Substitutions in a nanobody against a periplasmic heavy metal sensor

The target is a periplasmic heavy metal sensor from Acidobacteriaceae: MGRWWDNPEVAKDLNLGNDQKQKMDDIFQQSRLKLIDLHASLQKEEAILDPLISADAPDEGKILAQIDKVAQARAELEKANARMLLSVRQVLTPDQWTKLKAARAERMAAGGPGHGGPEGPE

The starting nanobody, numbered sequentially rather than by an antibody scheme, is: EVQLVESGGGLVQPGGSLTLSCAASGFIFEIYNMAWYRQAPGKKRELVAGVTFLGGTNYMDSVKGRFTISRDNAKNSVYLQMNSLRAEDTAVYYCAAENDLDPGSLYWGQGTLVTVSS

Folding the sequences together gives this model.
Amino acid sequence: MGRWWDNPEVAKDLNLGNDQKQKMDDIFQQSRLKLIDLHASLQKEEAILDPLISADAPDEGKILAQIDKVAQARAELEKANARMLLSVRQVLTPDQWTKLKAARAERMAAGGPGHGGPEGPE
Amino acid sequence: EVQLVESGGGLVQPGGSLTLSCAASGFIFEIYNMAWYRQAPGKKRELVAGVTFLGGTNYMDSVKGRFTISRDNAKNSVYLQMNSLRAEDTAVYYCAAENDLDPGSLYWGQGTLVTVSS
């Protein structure tokens, strides 16, 4: 989702090569469909839980089992996203990674648009 | 394209209440931490309240007991309920989205002005 490497100012500041941008695009595209599926699975498990909690005579066993399924679906989504982001990180040199972290800290303190509004964050 | 759109700011008297809203789009909301920051003129931006993707909350000391952050994953929205407002709460309030594994994915809204004045 965060395809920050497509931002020309960020790419210039980090001195990103076109090869690096292509590798990050490939990683993102490979992960995207899986992330969409896992997100939908989480939403489905959450939707199943709602009526179990709302029932006039709630079933503790079913509620607890469904809570476990929601937690598992969330964990799978989180892990898939983490794997994608860690793969993107590995495309960067250590210097580029350090610069990216410093730019984030500066954006948090001084404000700047992450493609947001002009009067505060960058 | 990522967008965060704040609303709910305005002019309010001391002791009053406001609810800020932030509508998010362009990313998988459920796996991002969300936060409200504020910035008064001539001051540094400061974290007001955060809510993790797992639902854990944190608050700056001066707003504890007065402000409540919440998120609604079904509506891709985060809220800040502000009660017992004080003059020092006057600032532009910004919604933010972040993921600790991806420092390049720090997104901000345009902000909404809150003015607490008699």

All structures here are computed rather than measured, so every effect on binding is a prediction.

Does Asp102Tyr, in the binder's CDR3, sacrifice predicted binding strength? The starting design has no reliable pose, so the aspartate's partners are unknown.

Yes, the model suggests it does. Trading a small acid for an aromatic ring leaves the pose unresolved, and no contacts explain the loss. The starting design remains the parent sequence, on which the next trial builds.

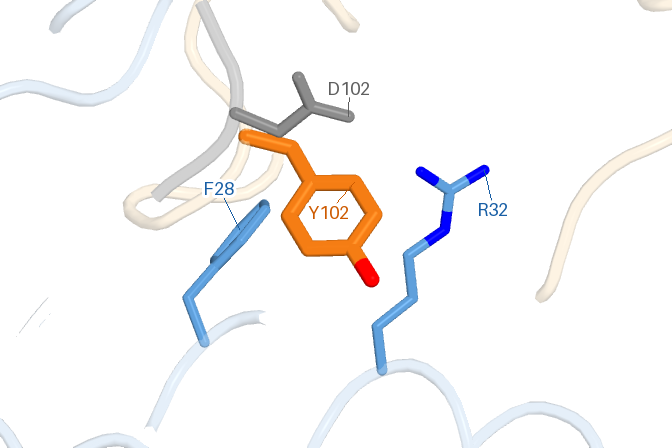
Asp102Tyr with target Phe28 and Arg32, the old binder overlaid on the new pose, showing the old side chain in gray, the new in orange and target residues in blue. The close-ups each come from a single predicted structure, whose polar contacts are dashed; the description keeps to bonds found in a majority of the models.

Glu30Ile + Pro103Leu + Ser105Gly: keep or toss, on predicted binding? The first position is in CDR1 and the others in CDR3, all without known partners.

Either, as computed binding is about the same. The variant still cannot be placed confidently, and the individual effects could be small or could cancel. The parent sequence stays.

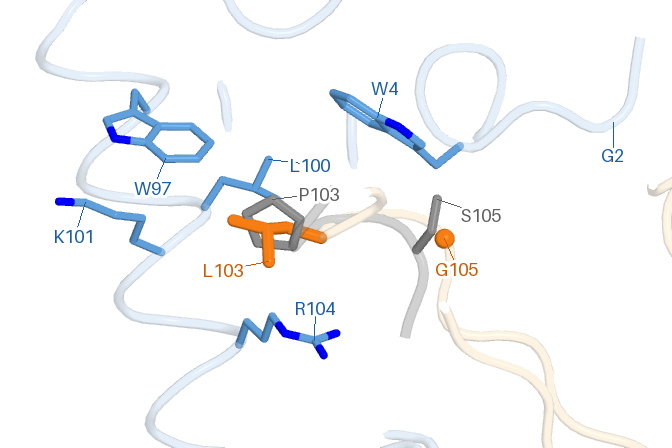
Pro103Leu + Ser105Gly with target Gly2, Trp4, Trp97, Leu100, Lys101 and Arg104.

Would you expect Pro103Ala + Ser105Phe, at those same unplaced CDR3 positions, to destabilise the complex?

Yes, the complex is predicted to be less stable, and the pair is dropped. Removing proline may loosen the loop, but without a dependable pose the cause remains open.

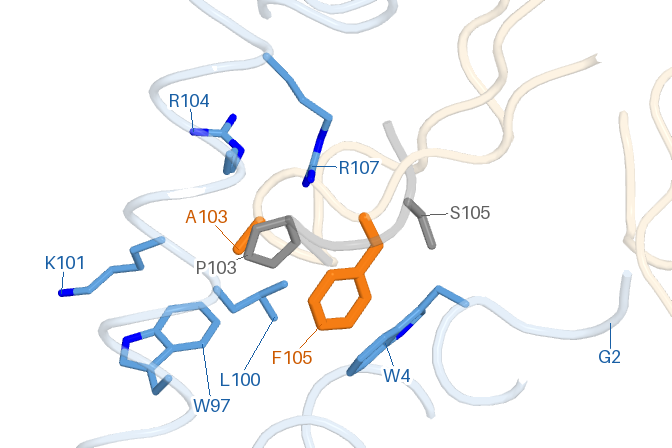
Pro103Ala + Ser105Phe with target Trp4, Trp97, Leu100, Arg104 and Arg107.

I'm deciding whether to order Leu54Arg, which replaces a CDR2 leucine whose contacts are unknown. Is it predicted to bind better or worse than the parent sequence?

Better, and it is carried forward. The binder now adopts a confident pose, with Arg54 forming a salt bridge to target Glu78. The long, positive side chain probably anchors CDR2 at an acidic spot where leucine offers no charge pairing.

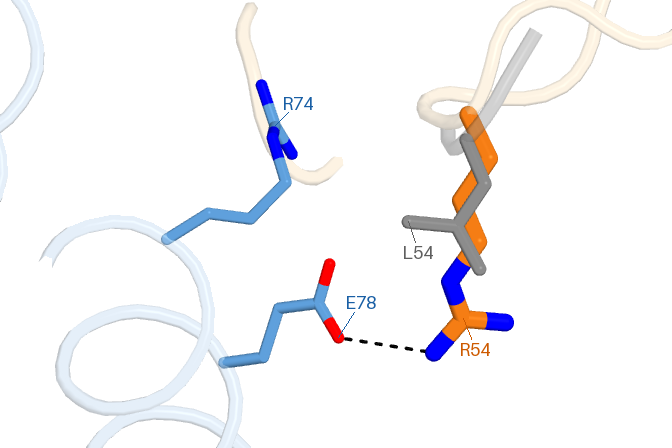
Leu54Arg with target Arg74 and Glu78.

In CDR3, Asp102 hydrogen-bonds to target Trp4, rests on Leu85 and has a backbone hydrogen bond with Arg104. Binder Ser105 grazes target Trp4, while binder Leu106 lies against target Arg107 and Met108. Does Asp102Lys + Ser105Leu + Leu106Glu sacrifice binding strength?

Yes, predicted strength falls sharply, and the set is discarded. The pose becomes uncertain again. Lysine near the target's arginines may be repelled, and glutamate removes a hydrophobic surface, but this trial cannot apportion the blame.

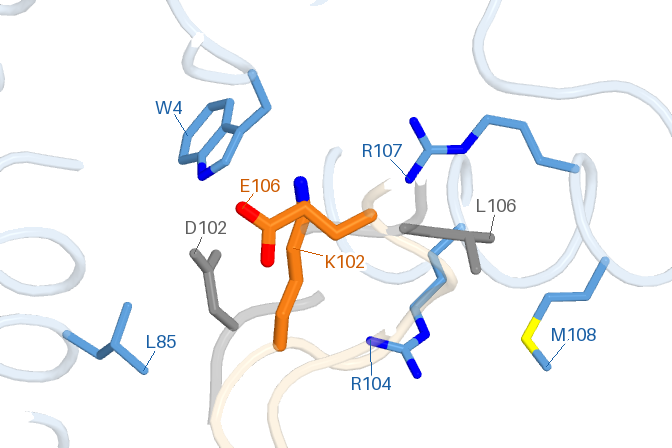
Asp102Lys + Leu106Glu, overlaid on the earlier pose, with target Trp4, Leu85, Arg104, Arg107 and Met108.

Ile31Leu, where CDR1 sits against target Leu77 and Asn81: keep or toss?

Keep, since modelled binding improves. Leu31 retains both partners and also reaches target Glu78. The side chains are equal in size, so moving the branch farther from the backbone probably gives a better fit against this helix.

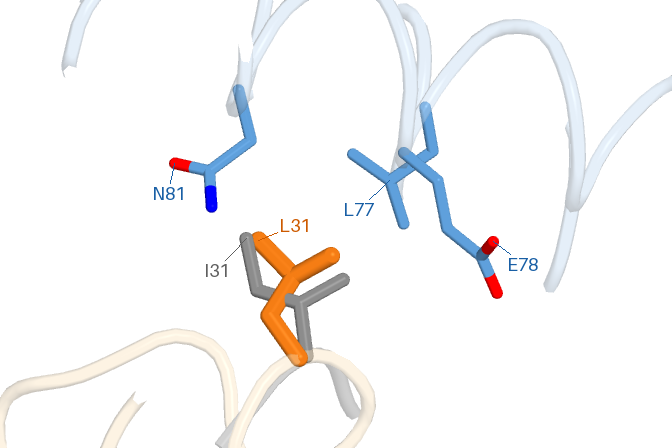
Ile31Leu with target Leu77, Glu78 and Asn81.

Binder Asp102 hydrogen-bonds to target Trp4 and touches Leu85, while binder Pro103 nestles among target Trp97, Leu100, Lys101 and Arg104. Would you expect Asp102Met + Pro103Tyr to destabilise the complex?

Yes, computed stability drops, so the parent sequence stands. The pose shifts, leaving Met102 against target Trp4 and Tyr103 against only Leu100. Binder Asn99 gains a hydrogen bond to target Asn81, binder Leu31 trades target Glu78 for Leu35, and binder Leu106 loses target Met108. Compact proline may fit its niche better than tyrosine, although neither substitution is tested alone.

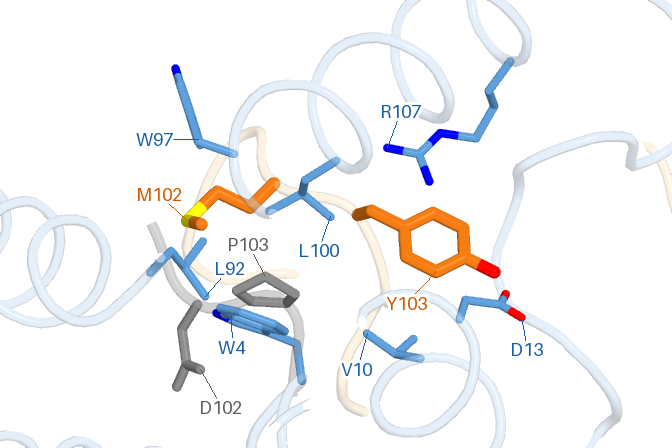
Asp102Met + Pro103Tyr, the old binder overlaid on the new pose, with target Trp4, Trp97, Leu100 and Arg107.

Asn99 in CDR3 only brushes target Asn81, Leu85 and Arg104. If I order Asn99Gln, should I expect better or worse binding?

Better, according to the prediction, and Gln99 joins the parent sequence. It hydrogen-bonds to target Asn81 and presses on Leu85, probably because the extra methylene extends the amide's reach. As the pose adjusts, binder Tyr37 meets target Met108 and binder Leu101 meets target Leu86.

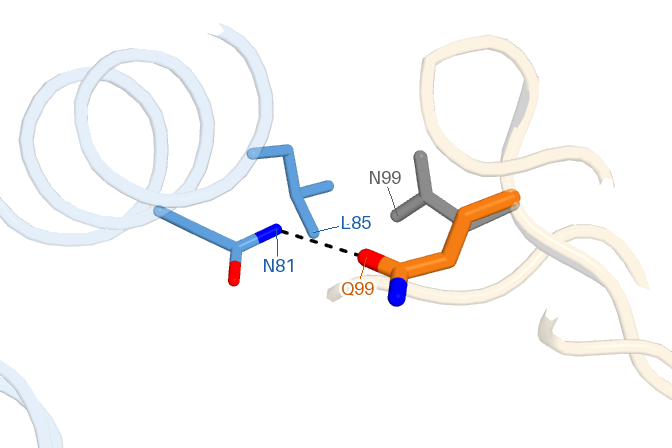
Asn99Gln with target Asn81 and Leu85.

Does Ile28Ser, at a CDR1 residue lying against target Leu35, His39 and Leu77, sacrifice binding strength?

Yes, the predicted loss is large, and Ile28 stays. Serine makes no lasting contact with the target, and binder Leu101 also leaves target Leu86. This largely hydrophobic patch seems to need nonpolar bulk that a small hydroxyl side chain cannot supply.

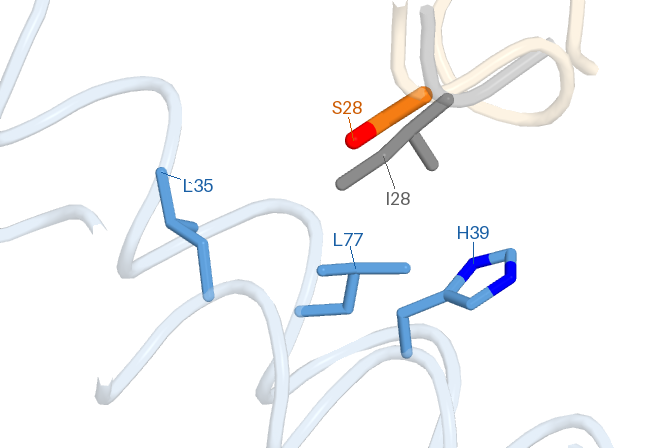
Ile28Ser with target Leu35, His39 and Leu77.

Binder Glu30 hydrogen-bonds to target His39 but sits near the similarly charged Glu46, and Tyr107 in CDR3 skims target Met1 and Gly2. Glu30Ile + Tyr107Lys: keep or toss?

Keep both, as predicted binding improves. In a shifted pose, Ile30 lies against target His39 and Leu77, while Lys107 hardly reaches target Pro121 and Glu122. Replacing charge repulsion with hydrophobic packing is a plausible reason, though the two substitutions' contributions are not separated.

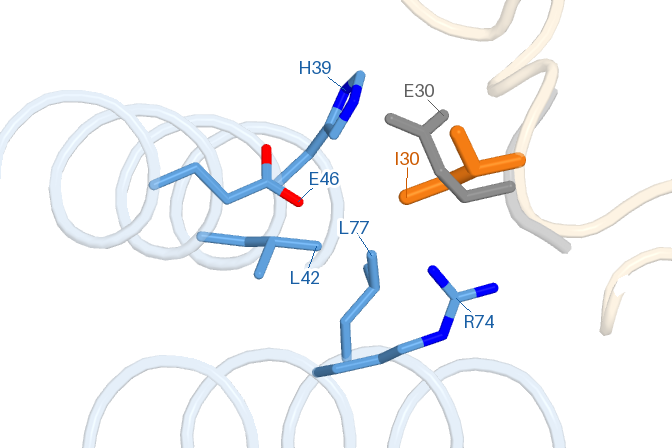
Glu30Ile with target His39, Leu42, Glu46, Arg74 and Leu77.

Would you expect Gly104Phe to destabilise the complex, given that this CDR3 glycine makes only faint contact with target Trp4, Leu100 and Arg107?

Yes, the modelled complex is less stable, and glycine is retained. Phe104 packs against target Trp4, Val10, Leu100, Ala103 and Arg107, but binder Pro103 loses target Lys101 and binder Trp108 loses target Met108. The ring may crowd its neighbours, or the loop may need glycine's backbone freedom.

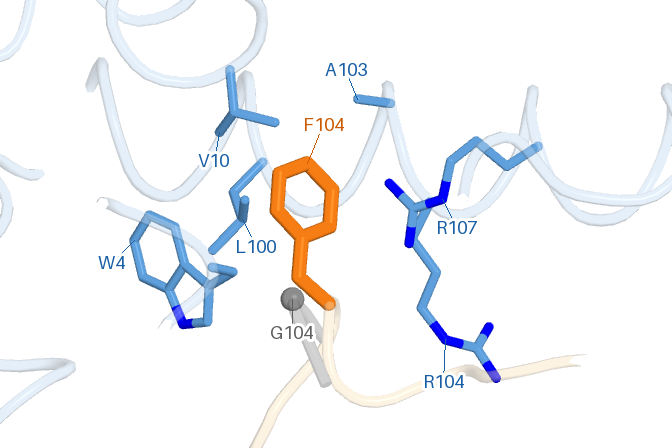
Gly104Phe with target Trp4, Val10, Leu100, Ala103, Arg104 and Arg107.

I'm considering Leu31Phe, where the binder's leucine touches target Leu77, Glu78 and Asn81. Would it bind better or worse than the parent sequence?

Worse, by the prediction, so Leu31 stays. The pose moves, and Phe31 keeps target Leu77 and Asn81 but exchanges Glu78 for Leu35. Since isoleucine also falls short of leucine, shape appears to matter more here than hydrophobic bulk.

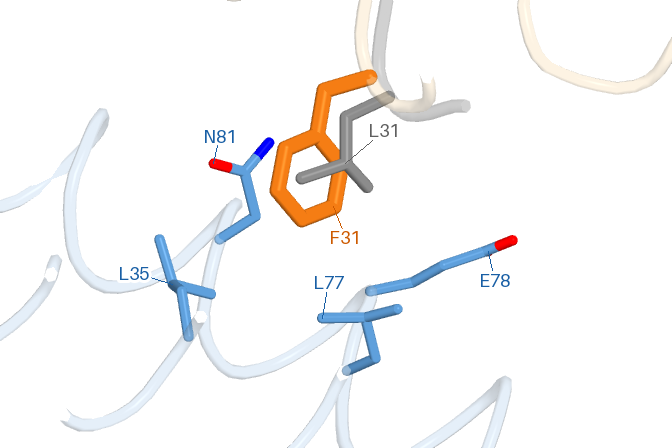
Leu31Phe with target Leu35, Leu77 and Asn81.

In CDR3, Glu98 forms a salt bridge with target Arg104. Binder Ser105 lightly touches target Trp4, as binder Lys107 does target Pro121 and Glu122. Does Glu98Tyr + Ser105Asn + Lys107Tyr sacrifice binding strength?

No, predicted strength improves, and all three are carried forward. Tyr98 lies against target Arg104 and Met108. Binder Asn105 hydrogen-bonds to the backbone of target Gly2 and contacts both Gly2 and Trp4, while the restored Tyr107 just grazes Gly2. Target Arg104 also gains a backbone hydrogen bond with binder Gln99 and packing from binder Leu106. Together these gains seem to outweigh losing the salt bridge, binder Asp102's hydrogen bond to target Trp4, and the contacts of binder Tyr37 and Trp108 with target Met108. No single substitution can take the credit.

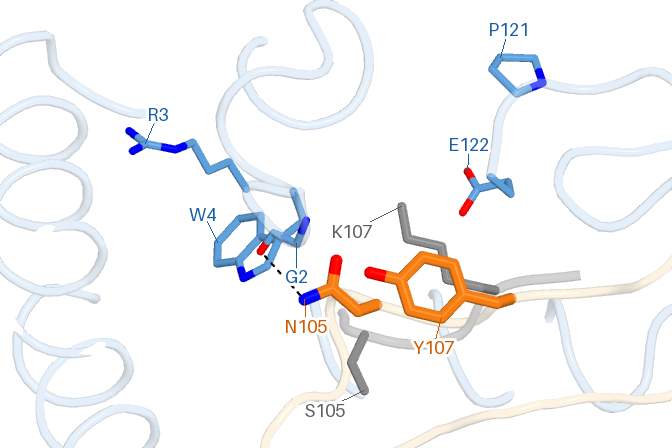
Ser105Asn + Lys107Tyr with target Gly2, Arg3, Trp4, Pro121 and Glu122.

Tyr98Phe, at the binder ring resting on target Arg104 and Met108: keep or toss?

Either, because computed binding is essentially unaffected, and the parent sequence retains tyrosine. Phe98 has the same partners, and binder Trp108 regains target Met108. The hydroxyl therefore looks dispensable.

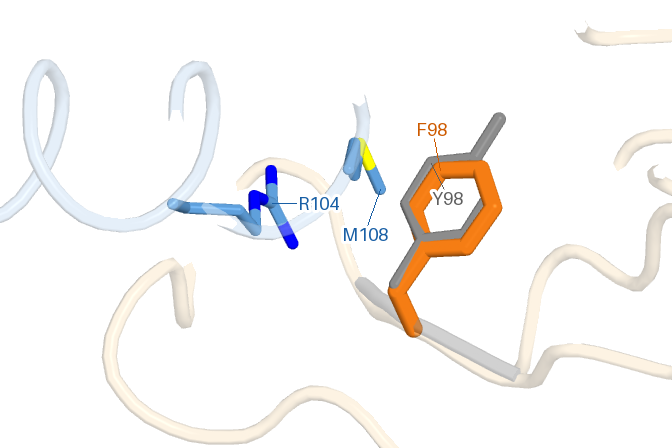
Tyr98Phe with target Arg104 and Met108.

Binder Leu31 fits against target Leu77, Glu78 and Asn81, and binder Leu106 against target Arg104, Arg107 and Met108. Would you expect Leu31Asn + Leu106Phe to destabilise the complex?

Yes, predicted stability falls, and both leucines stay. Asn31 holds only target Asn81, and Phe106 loses target Arg107. Binder Tyr98 slips off target Met108, although binder Ile30 gains target Arg74. Poorer packing by the polar amide, the rigid ring or both could be responsible.

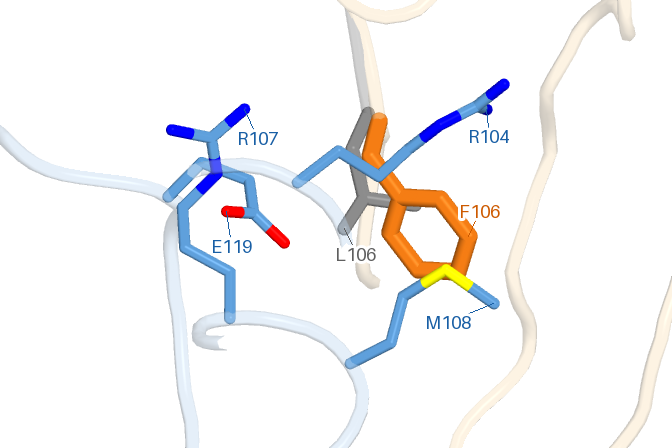
Leu106Phe with target Arg104, Arg107, Met108 and Glu119.

Suppose I order Leu106Gly, removing the binder side chain that lies along target Arg104, Arg107 and Met108. Should it bind better or worse?

Worse, as modelled binding drops, and the substitution is left out. Gly106 has no stable partner, and the pose shifts. Binder Asp102 recovers its hydrogen bond to target Trp4, but that apparently cannot replace leucine's packing against methionine and the arginines' hydrocarbon stems.

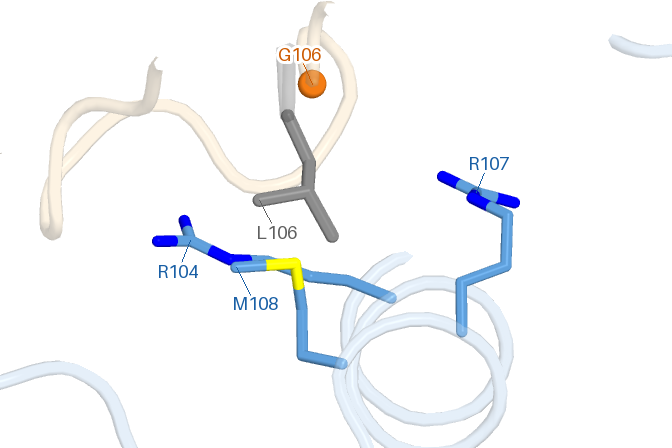
Leu106Gly with target Arg104, Arg107 and Met108.

Which design is best overall?

It carries Glu30Ile + Ile31Leu + Leu54Arg + Glu98Tyr + Asn99Gln + Ser105Asn, has a confidently modelled interface and is predicted to bind far better than the start: EVQLVESGGGLVQPGGSLTLSCAASGFIFILYNMAWYRQAPGKKRELVAGVTFRGGTNYMDSVKGRFTISRDNAKNSVYLQMNSLRAEDTAVYYCAAYQDLDPGNLYWGQGTLVTVSS

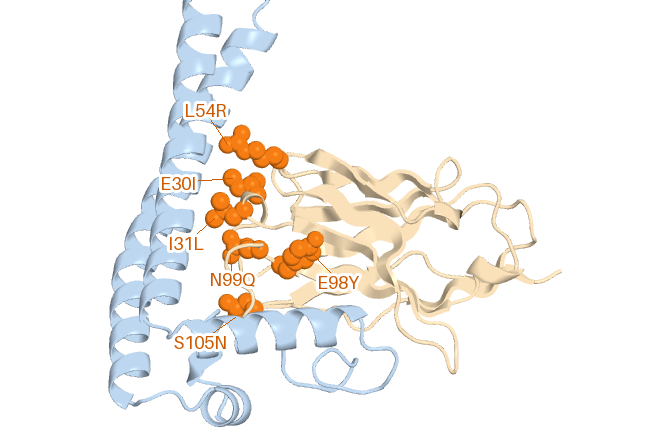
The whole final complex, with the target pale blue, the binder pale orange and side chains that differ from the start as orange spheres.

What does this target want from a binder?

The predictions favor aliphatic CDR1 side chains over target Leu35, His39 and Leu77, especially Ile28 and Leu31, and probably Ile30 in place of an acid. They also favor matched polar partners, with binder Arg54 facing target Glu78 and binder Gln99 reaching target Asn81.

Around target Arg104 and Met108, the favored designs offer an aromatic ring at binder position 98 and leucine at 106. Binder Pro103 fits beside target Trp97 and Leu100, and binder Asn105 meets target Gly2 and Trp4, though support for positions 98, 103 and 105 rests mainly on combined substitutions.

The predictions argue against shrinking binder Ile28 or Leu106 and against phenylalanine at 31 or 104. Binder Asp102 is also best left alone, since every variant replacing it fares worse, even though its hydrogen bond to target Trp4 appears expendable.